The binder covers a mostly helical face of a MarR-type helix-turn-helix domain protein from the Terrabacteria group, where a hydrophobic patch lies among charged side chains, next to an arginine-bearing loop and strand. All structures and binding effects described here come from computation, and none has been measured.

Target sequence: MERNLSLNLHVLTARLDRAADRILRTEHNVSYSRFVALTMVGELGASTQRTLAEYLGVTEPSVSRMTAVLASDGLLDVQPDPVGGNRRRLSLTDEGKRLVATIQQSLEDRLAGLVARSGVPYDEYAEHTARLLSTFDRLEQEAGR

Starting antibody Fv: VH: EVQLVESGGGLIQPGGSLRLSCVVSGFSIGWKAMSWIRQAPGKGLEWVSVIVIGSKTYYADSVKGRFTISRDSSQNTLYLQMNSLRAEDTAVYYCARLVNEENAWGQGTLVTVSS VL: DIQMTQSPSPLSASVGDRVTITCQASQDISLNLNWYQQKPGKAPKLLIHDASKRQAGVPSRFSGSGSGTDFTFTISSLQPEDIATYYCQQNETATVTFGGGTKVEIK

Predicted complex (target, then binder):
Amino acid sequence: MERNLSLNLHVLTARLDRAADRILRTEHNVSYSRFVALTMVGELGASTQRTLAEYLGVTEPSVSRMTAVLASDGLLDVQPDPVGGNRRRLSLTDEGKRLVATIQQSLEDRLAGLVARSGVPYDEYAEHTARLLSTFDRLEQEAGR
Amino acid sequence: EVQLVESGGGLIQPGGSLRLSCVVSGFSIGWKAMSWIRQAPGKGLEWVSVIVIGSKTYYADSVKGRFTISRDSSQNTLYLQMNSLRAEDTAVYYCARLVNEENAWGQGTLVTVSS
Amino acid sequence: DIQMTQSPSPLSASVGDRVTITCQASQDISLNLNWYQQKPGKAPKLLIHDASKRQAGVPSRFSGSGSGTDFTFTISSLQPEDIATYYCQQNETATVTFGGGTKVEIK
């Protein structure tokens, strides 16, 4: 058994992301990365391609291609920005909102099932991961002086 | 119907700690952006904190290092842990969902920081 | 942080008057500007989102306009029940900010 916590966390996260991506492509015809993008638009007001690129940590040309596909699929509205230039405003369609909600519930249920089958105490594990994330937030705030 | 119900407010001495709770019904908060906003008596609205997807958190400069936002998706409850409280933290604290058509606020809970 | 400057504050008007409140952002926020109404002792209520879109059930006398850095909220004919404090709020970023508020009173 490997006790390398750092490696195990990276491998677990990568495997969870791949499993989610396969499920989403099979059942909903959307990649995991596109689902995350839809969620950012809906939850954070990521209403421009630049803001969405910042939240996703990817380039603006990559976001431009992604939003074009999502609009073609009827999940995202892309409209000219009245301020001008070549800027676009992003919002979810009603179908996009429903899809995001459905996927979120499905992923929550599947993770809960994985944790239950593993014998890992869900509440303890959730608390530990939240504590680690909170520590990251605190350290980033201190470094961002 | 959507409801947000805050609790945990009260009178506390400077330097003390309180934990606010917000029980949400009508939607699941697990993937939703959820915020705390406060309003000092007779003053305007001040954003305090938000928790977003991936449990990433953001804080107003006035509370960084002292306040911690968190949530428990299994109980559909949002929390605000407030440490090292100061007199200027005296306010009504609102739990809120600020996303446009889903906009919803609780009734608020009063925190009074006084000797 | 994006600062929001709101004027006038306060504002007195008569029933039936057109009331205009302005809000200026410290940087370009496109259309990411909301307007709230708050009555004493109550939580704020969202009236207008995305600069000009009325929430369901909001009377048509309430309207908003503007883009970029300059935004306007208008009550076309002030009613007694419109006595409240009005706030603008930007949501261009996750770290939202509010204007200082405009208390609307009857003369």

Binder residues are marked HC (heavy chain) or LC (light chain) and numbered sequentially along each chain; unmarked residues are the target's. At the start, HC Trp31 rests against Phe35 and Leu107, HC Lys32 and HC Arg97 pair with Glu43, and LC Asp28 and LC Asp50 pair with Arg87 and Arg89. Each trial is compared with the baseline, the best design so far. Changes come in groups, so explanations for single residues are inferences.

Trial 1, LC E92Y+A94V, is predicted to be advantageous. In CDR-L3, LC Val94 trades the alanine's backbone hydrogen bond to Tyr55 for packing against Leu44 and Tyr55, while LC Tyr92, like the glutamate before it, only grazes the target. Added hydrophobic contact or removal of the charge could account for the gain. Both changes enter the baseline.

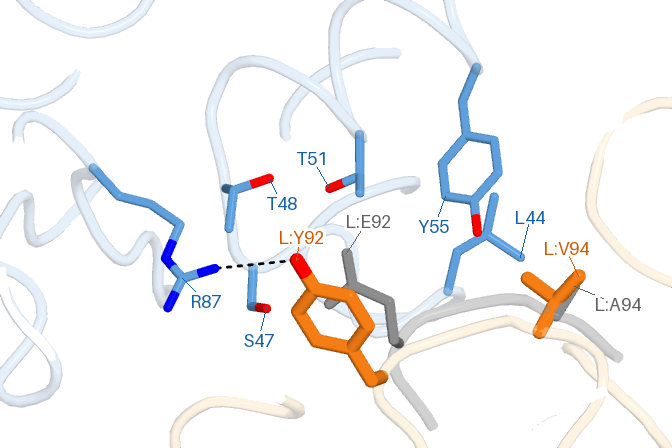
LC E92Y+A94V beside Leu44, Thr48, Tyr55 and Arg87, with old side chains gray, new ones orange and target residues blue. These views use one predicted model apiece and draw its polar contacts as dashes; the text goes by what most predictions agree on, which may be fewer bonds.

Trial 2 makes HC A33S+G54L+E101R, and predicted affinity increases. HC Ser33 in CDR-H1 keeps the backbone hydrogen bond to Glu43 and adds one from its hydroxyl, a good partner for a carboxylate. HC Leu54 in CDR-H2 brushes Tyr32 and Val36. In CDR-H3, HC Arg101 gives up a salt bridge to Lys97, but HC Glu102 no longer sits near the like-charged Glu43. A better environment for Glu43 may outweigh the lost pair. All three changes are carried forward.

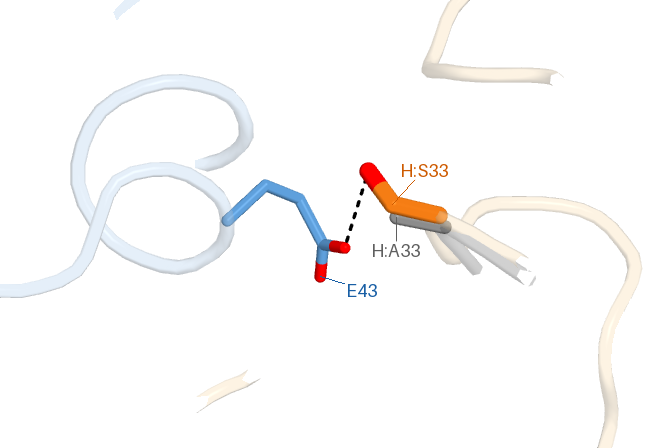
HC A33S beside Glu43.

In trial 3, HC S55G+T57R with LC N32D, the predicted effect is negative. In CDR-H2, HC Thr57 hydrogen bonds to Asp137 and, through its backbone, Gln141, whereas the arginine merely leans on Asp137. HC Gly55 loses the serine's faint contacts. LC Asp32 turns a hydrogen bond with Arg89 into a salt bridge, which apparently does not compensate. The baseline stays.

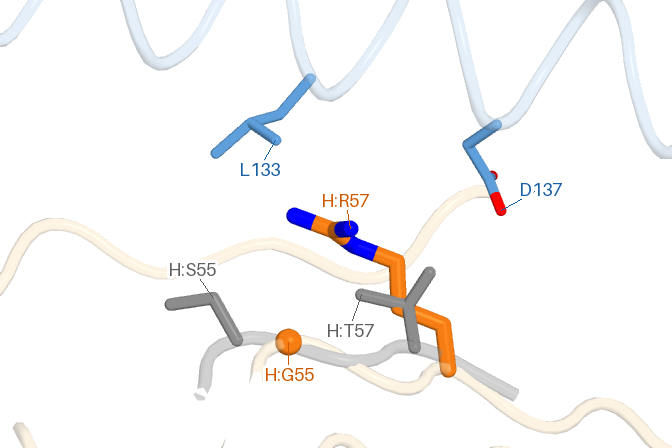
HC S55G+T57R near Leu133 and Asp137.

Trial 4, HC S33F+Y58F+L98G with LC V94A, is predicted to be beneficial. HC Phe33 loses the hydroxyl bond to Glu43 but keeps the backbone one, and its ring lies against Met40, Glu43, Leu44 and Tyr55. HC Phe58 settles onto Tyr55, which the tyrosine only skims. LC Ala94 still touches Tyr55 and now makes its backbone bond to Glu54, while HC position 98 has no steady contact before or after.

The binder also shifts, bringing HC Val52 onto Tyr55 and HC Leu54 onto Val36. Fuller burial of the hydrophobic patch is a plausible reason for the gain, though no change is isolated. All four join the baseline.

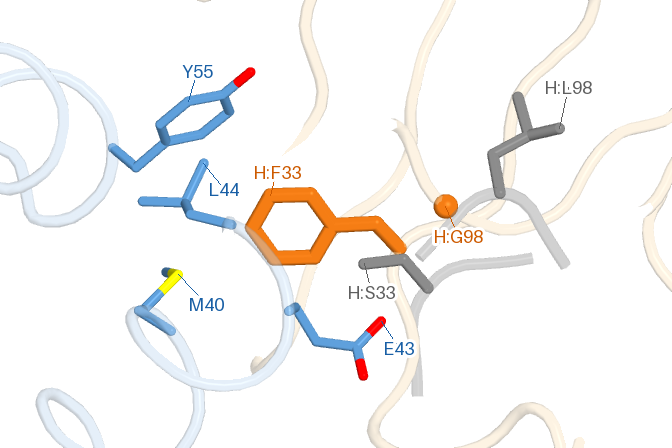
HC S33F+L98G with Met40, Glu43, Leu44 and Tyr55.

With trial 5, HC F33Y+Y59L and LC L31A, predicted affinity decreases sharply. The complex cannot be modelled reliably, so there are no new contacts to explain it. Judging from the old ones, the changes could push a hydroxyl into the hydrophobic patch, remove the bond from HC Tyr59 to Gln141, and shrink the CDR-L1 contact with Pro82 and Arg89. None is kept.

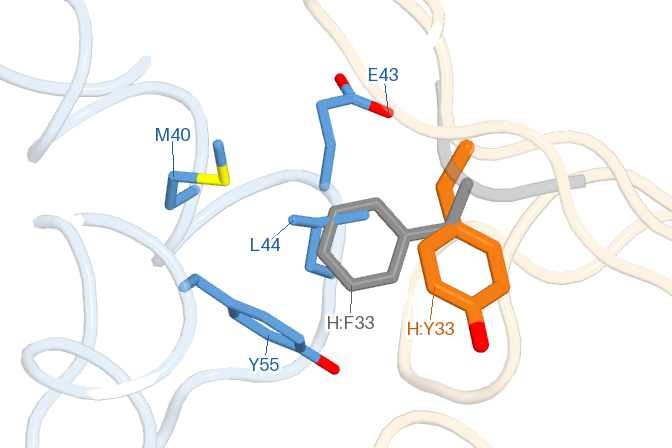
The site of HC F33Y, with Met40, Glu43, Leu44 and Tyr55.

Trial 6, HC F33M+F58S with LC L31Y, is predicted to be damaging. HC Met33 holds Glu43 and Tyr55 but lets go of Met40 and Leu44, and HC Ser58 no longer reaches Tyr55. LC Tyr31 stays on Pro82 while swapping Arg89 for Val83. A flexible chain and a small polar residue probably cover the patch less well than two rings. The baseline is unchanged.

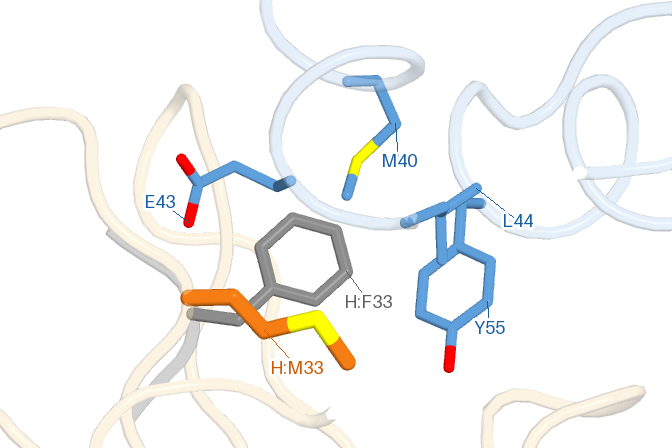
HC F33M with Met40, Glu43, Leu44 and Tyr55.

Trial 7 combines HC I53A+V99S with LC L31N+Y92L, and the predicted effect is strongly negative. HC Ile53 spans Val36, Thr39 and Met40, while alanine reaches only Met40. LC Leu92 keeps a backbone bond to Thr51 but lacks what the tyrosine offers in the current baseline: packing against Thr48 and Arg50, and a hydrogen bond to Arg87. LC Asn31 exchanges packing for a hydrogen bond to Arg89, and LC Asp50 loses its salt bridge. HC position 99 is marginal either way. Contact thins on both chains, which may explain the size of the drop, and the changes are discarded.

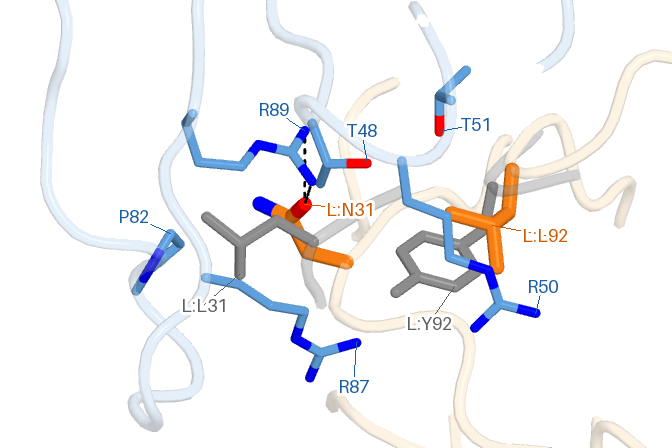
LC L31N+Y92L with Thr48, Arg50, Thr51, Pro82, Arg87 and Arg89.

For trial 8, HC K56N+Y59K with LC L31R+A94L, predicted affinity decreases. HC Asn56 loses the lysine's hydrogen bond to the Tyr55 backbone, and HC Lys59 hardly reaches Gln141. LC Leu94 retains Tyr55 but gives up Glu54, while LC Arg31 keeps the leucine's partners. HC Ile53 and HC Leu54 also leave Val36, suggesting that CDR-H2 sits less snugly. The baseline stands.

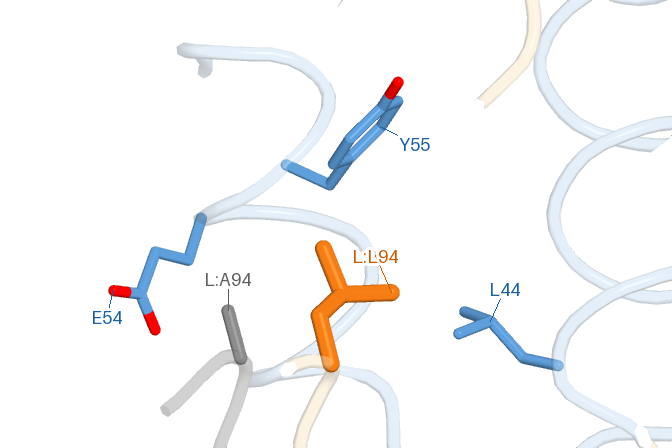
LC A94L near Leu44, Glu54 and Tyr55.

Trial 9, HC F33L+R101Y with LC Y92R+A94S, is predicted to be deleterious. HC Leu33 keeps most of the ring's contacts but misses Tyr55. LC Arg92 gains a salt bridge to Asp81 at the price of lying near Arg87 and Arg89, where repulsion is likely. LC Ser94 hydrogen bonds to Glu54, and HC Tyr101 removes a positive charge near Lys97, but any benefit appears to be outweighed. Nothing is carried forward.

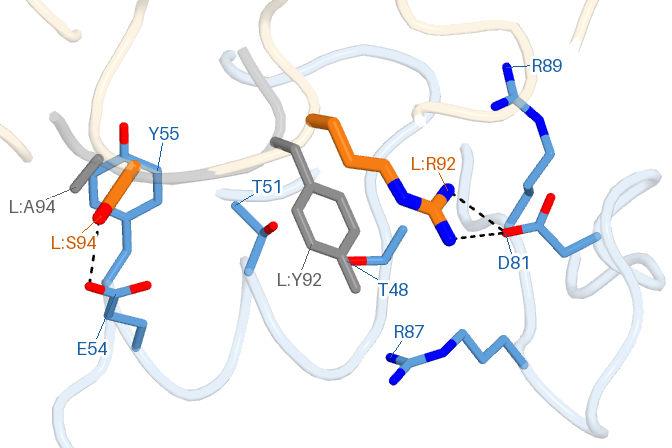
LC Y92R+A94S with Glu54, Tyr55, Asp81, Arg87 and Arg89.

Trial 10 introduces HC F33A+I53L and LC Y92E, with a negative predicted effect. HC Ala33 retains only the backbone bond to Glu43, whereas HC Leu53 touches the same residues as isoleucine. LC Glu92 forms a salt bridge with Arg50 but loses Thr48 and Arg87, and Glu43 switches its salt bridge from HC Arg97 to HC Lys32. The new charge pairing seems a poor substitute for aromatic packing, and the baseline remains.

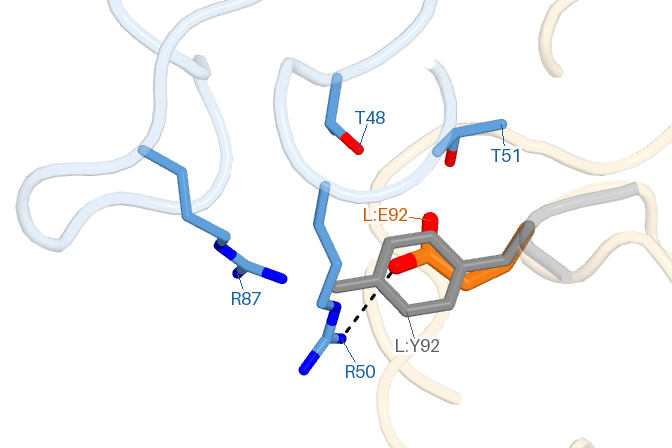
LC Y92E with Thr48, Arg50, Thr51 and Arg87.

Trial 11, HC T57E with LC L31I+D50E, is predicted to be neutral. LC Ile31 still lies against Pro82 and Arg89, and LC Glu50 in CDR-L2 preserves the Arg89 salt bridge while also touching Ala46. HC Thr57 only brushes Asp137 in this baseline, so little is lost when glutamate makes no steady contact. Conserving the chemistry around Arg89 probably explains the tolerance. With no clear gain, the baseline is retained.

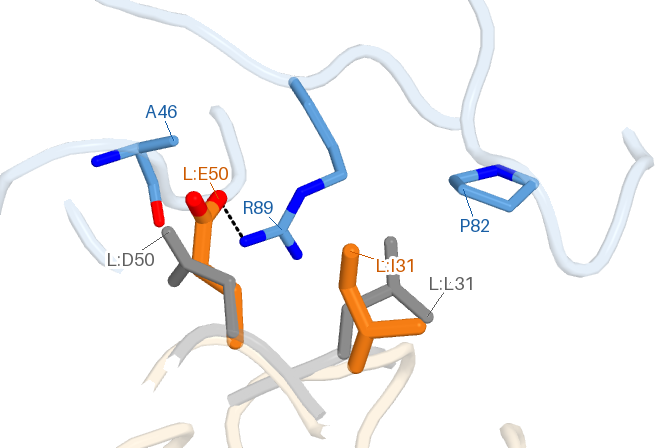
LC L31I+D50E with Ala46, Pro82 and Arg89.

Trial 12, HC K32D with LC L31D+N32Q+A94H, is predicted to be severely damaging. No dependable binding arrangement emerges, so only the old contacts offer clues. HC Lys32 rests on Glu43, which could repel an aspartate. The other changes may disturb LC Leu31 on Pro82, the bonds from LC Asn32 to Ser47 and Arg89, and the fit of LC Ala94 against Glu54 and Tyr55. All are dropped.

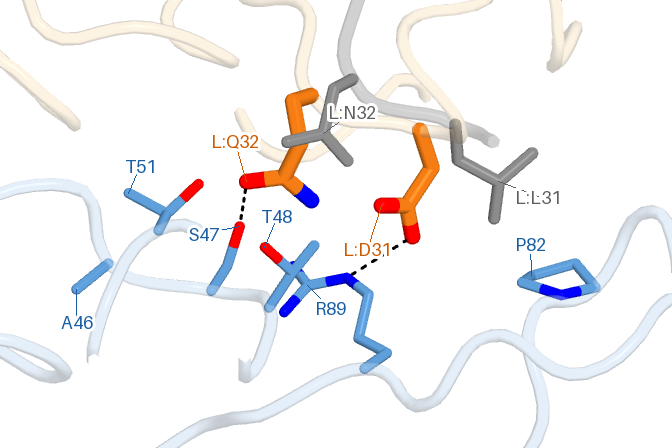
The sites of LC L31D+N32Q, with Ala46, Ser47, Thr48, Thr51, Pro82 and Arg89.

In trial 13, LC Y92K+T93Y, predicted affinity decreases. LC Tyr93 turns a marginal position into one that lies against Thr51 and Tyr55 and hydrogen bonds to Glu54. However, LC Lys92 loses the tyrosine's firm contacts, and HC Phe33 and HC Val52 both lose Tyr55. The new ring may compete with the heavy chain for that residue. Neither change is kept.

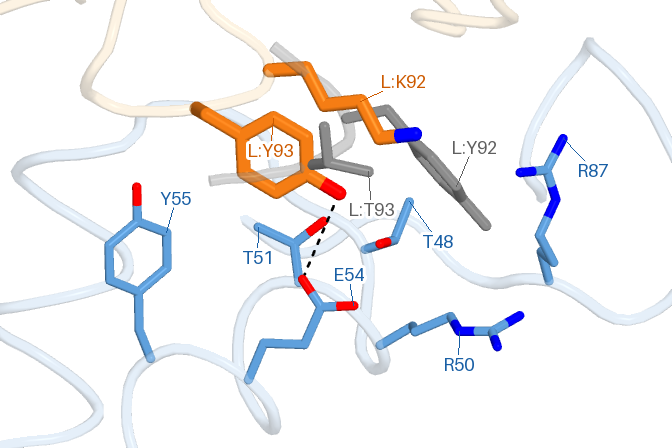
LC Y92K+T93Y with Thr48, Arg50, Thr51, Glu54, Tyr55 and Arg87.

Trial 14 pairs HC F33V with LC Y92R, and predicted affinity decreases steeply. HC Val33 reaches Met40 and Glu43 but falls short of Leu44 and Tyr55. LC Arg92 hydrogen bonds to Thr51, yet loses Thr48 and Arg87 and puts its charge beside Arg50. Reduced packing and repulsion probably compound each other, though the contacts do not clearly explain why this fares worse than trial 9. The baseline holds.

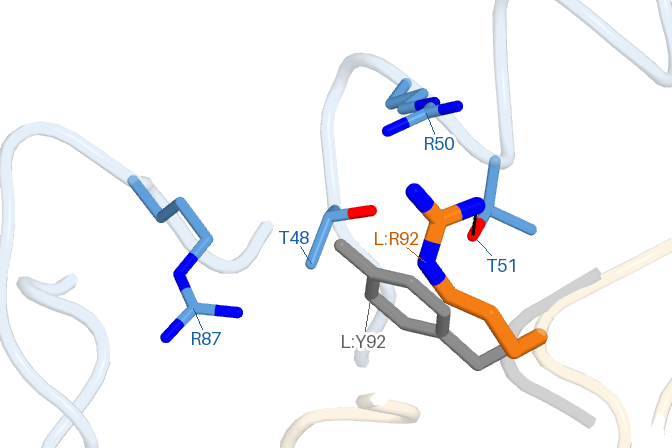
LC Y92R with Thr48, Arg50, Thr51 and Arg87.

The best design overall comes from trial 4 and is predicted to bind far better than the start. It carries HC A33F+G54L+Y58F+L98G+E101R and LC E92Y, with LC position 94 back at alanine, and its interface is modelled with confidence.

Final design: VH: EVQLVESGGGLIQPGGSLRLSCVVSGFSIGWKFMSWIRQAPGKGLEWVSVIVILSKTFYADSVKGRFTISRDSSQNTLYLQMNSLRAEDTAVYYCARGVNRENAWGQGTLVTVSS VL: DIQMTQSPSPLSASVGDRVTITCQASQDISLNLNWYQQKPGKAPKLLIHDASKRQAGVPSRFSGSGSGTDFTFTISSLQPEDIATYYCQQNYTATVTFGGGTKVEIK

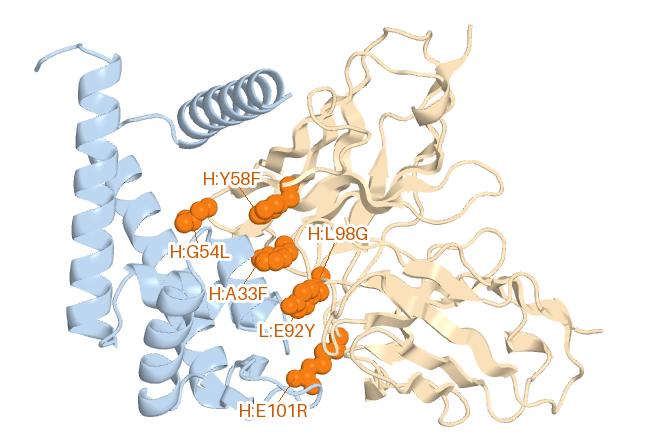
The whole final complex, with the target pale blue, the binder pale orange and side chains that differ from the start as orange spheres.

Against this target, the predictions favor covering Val36, Met40, Leu44 and Tyr55 with hydrophobic side chains: phenylalanines at HC 33 and HC 58, and branched aliphatic residues at HC 52 to 54, with HC Trp31 on the neighboring Phe35 and Leu107. They also favor tyrosine at LC 92, which can pack and hydrogen bond among arginines without adding charge, and a compact alanine at LC 94 in the final arrangement.

Around that core, the favored design meets Glu43 with HC Arg97 and the HC Phe33 backbone, Gln141 with HC Tyr59, and Arg87 and Arg89 with acidic residues at LC 28 and LC 50. LC Asn32 bridges Ser47 and Arg89, and either leucine or isoleucine suits LC 31. With the caveat that every change is tested alongside others, the predictions argue against smaller or more polar replacements for HC Phe33, trimming HC Ile53, a positive charge at LC 92, and an acidic side chain next to Glu43. A new salt bridge is not expected to help much if it costs existing packing and hydrogen bonds.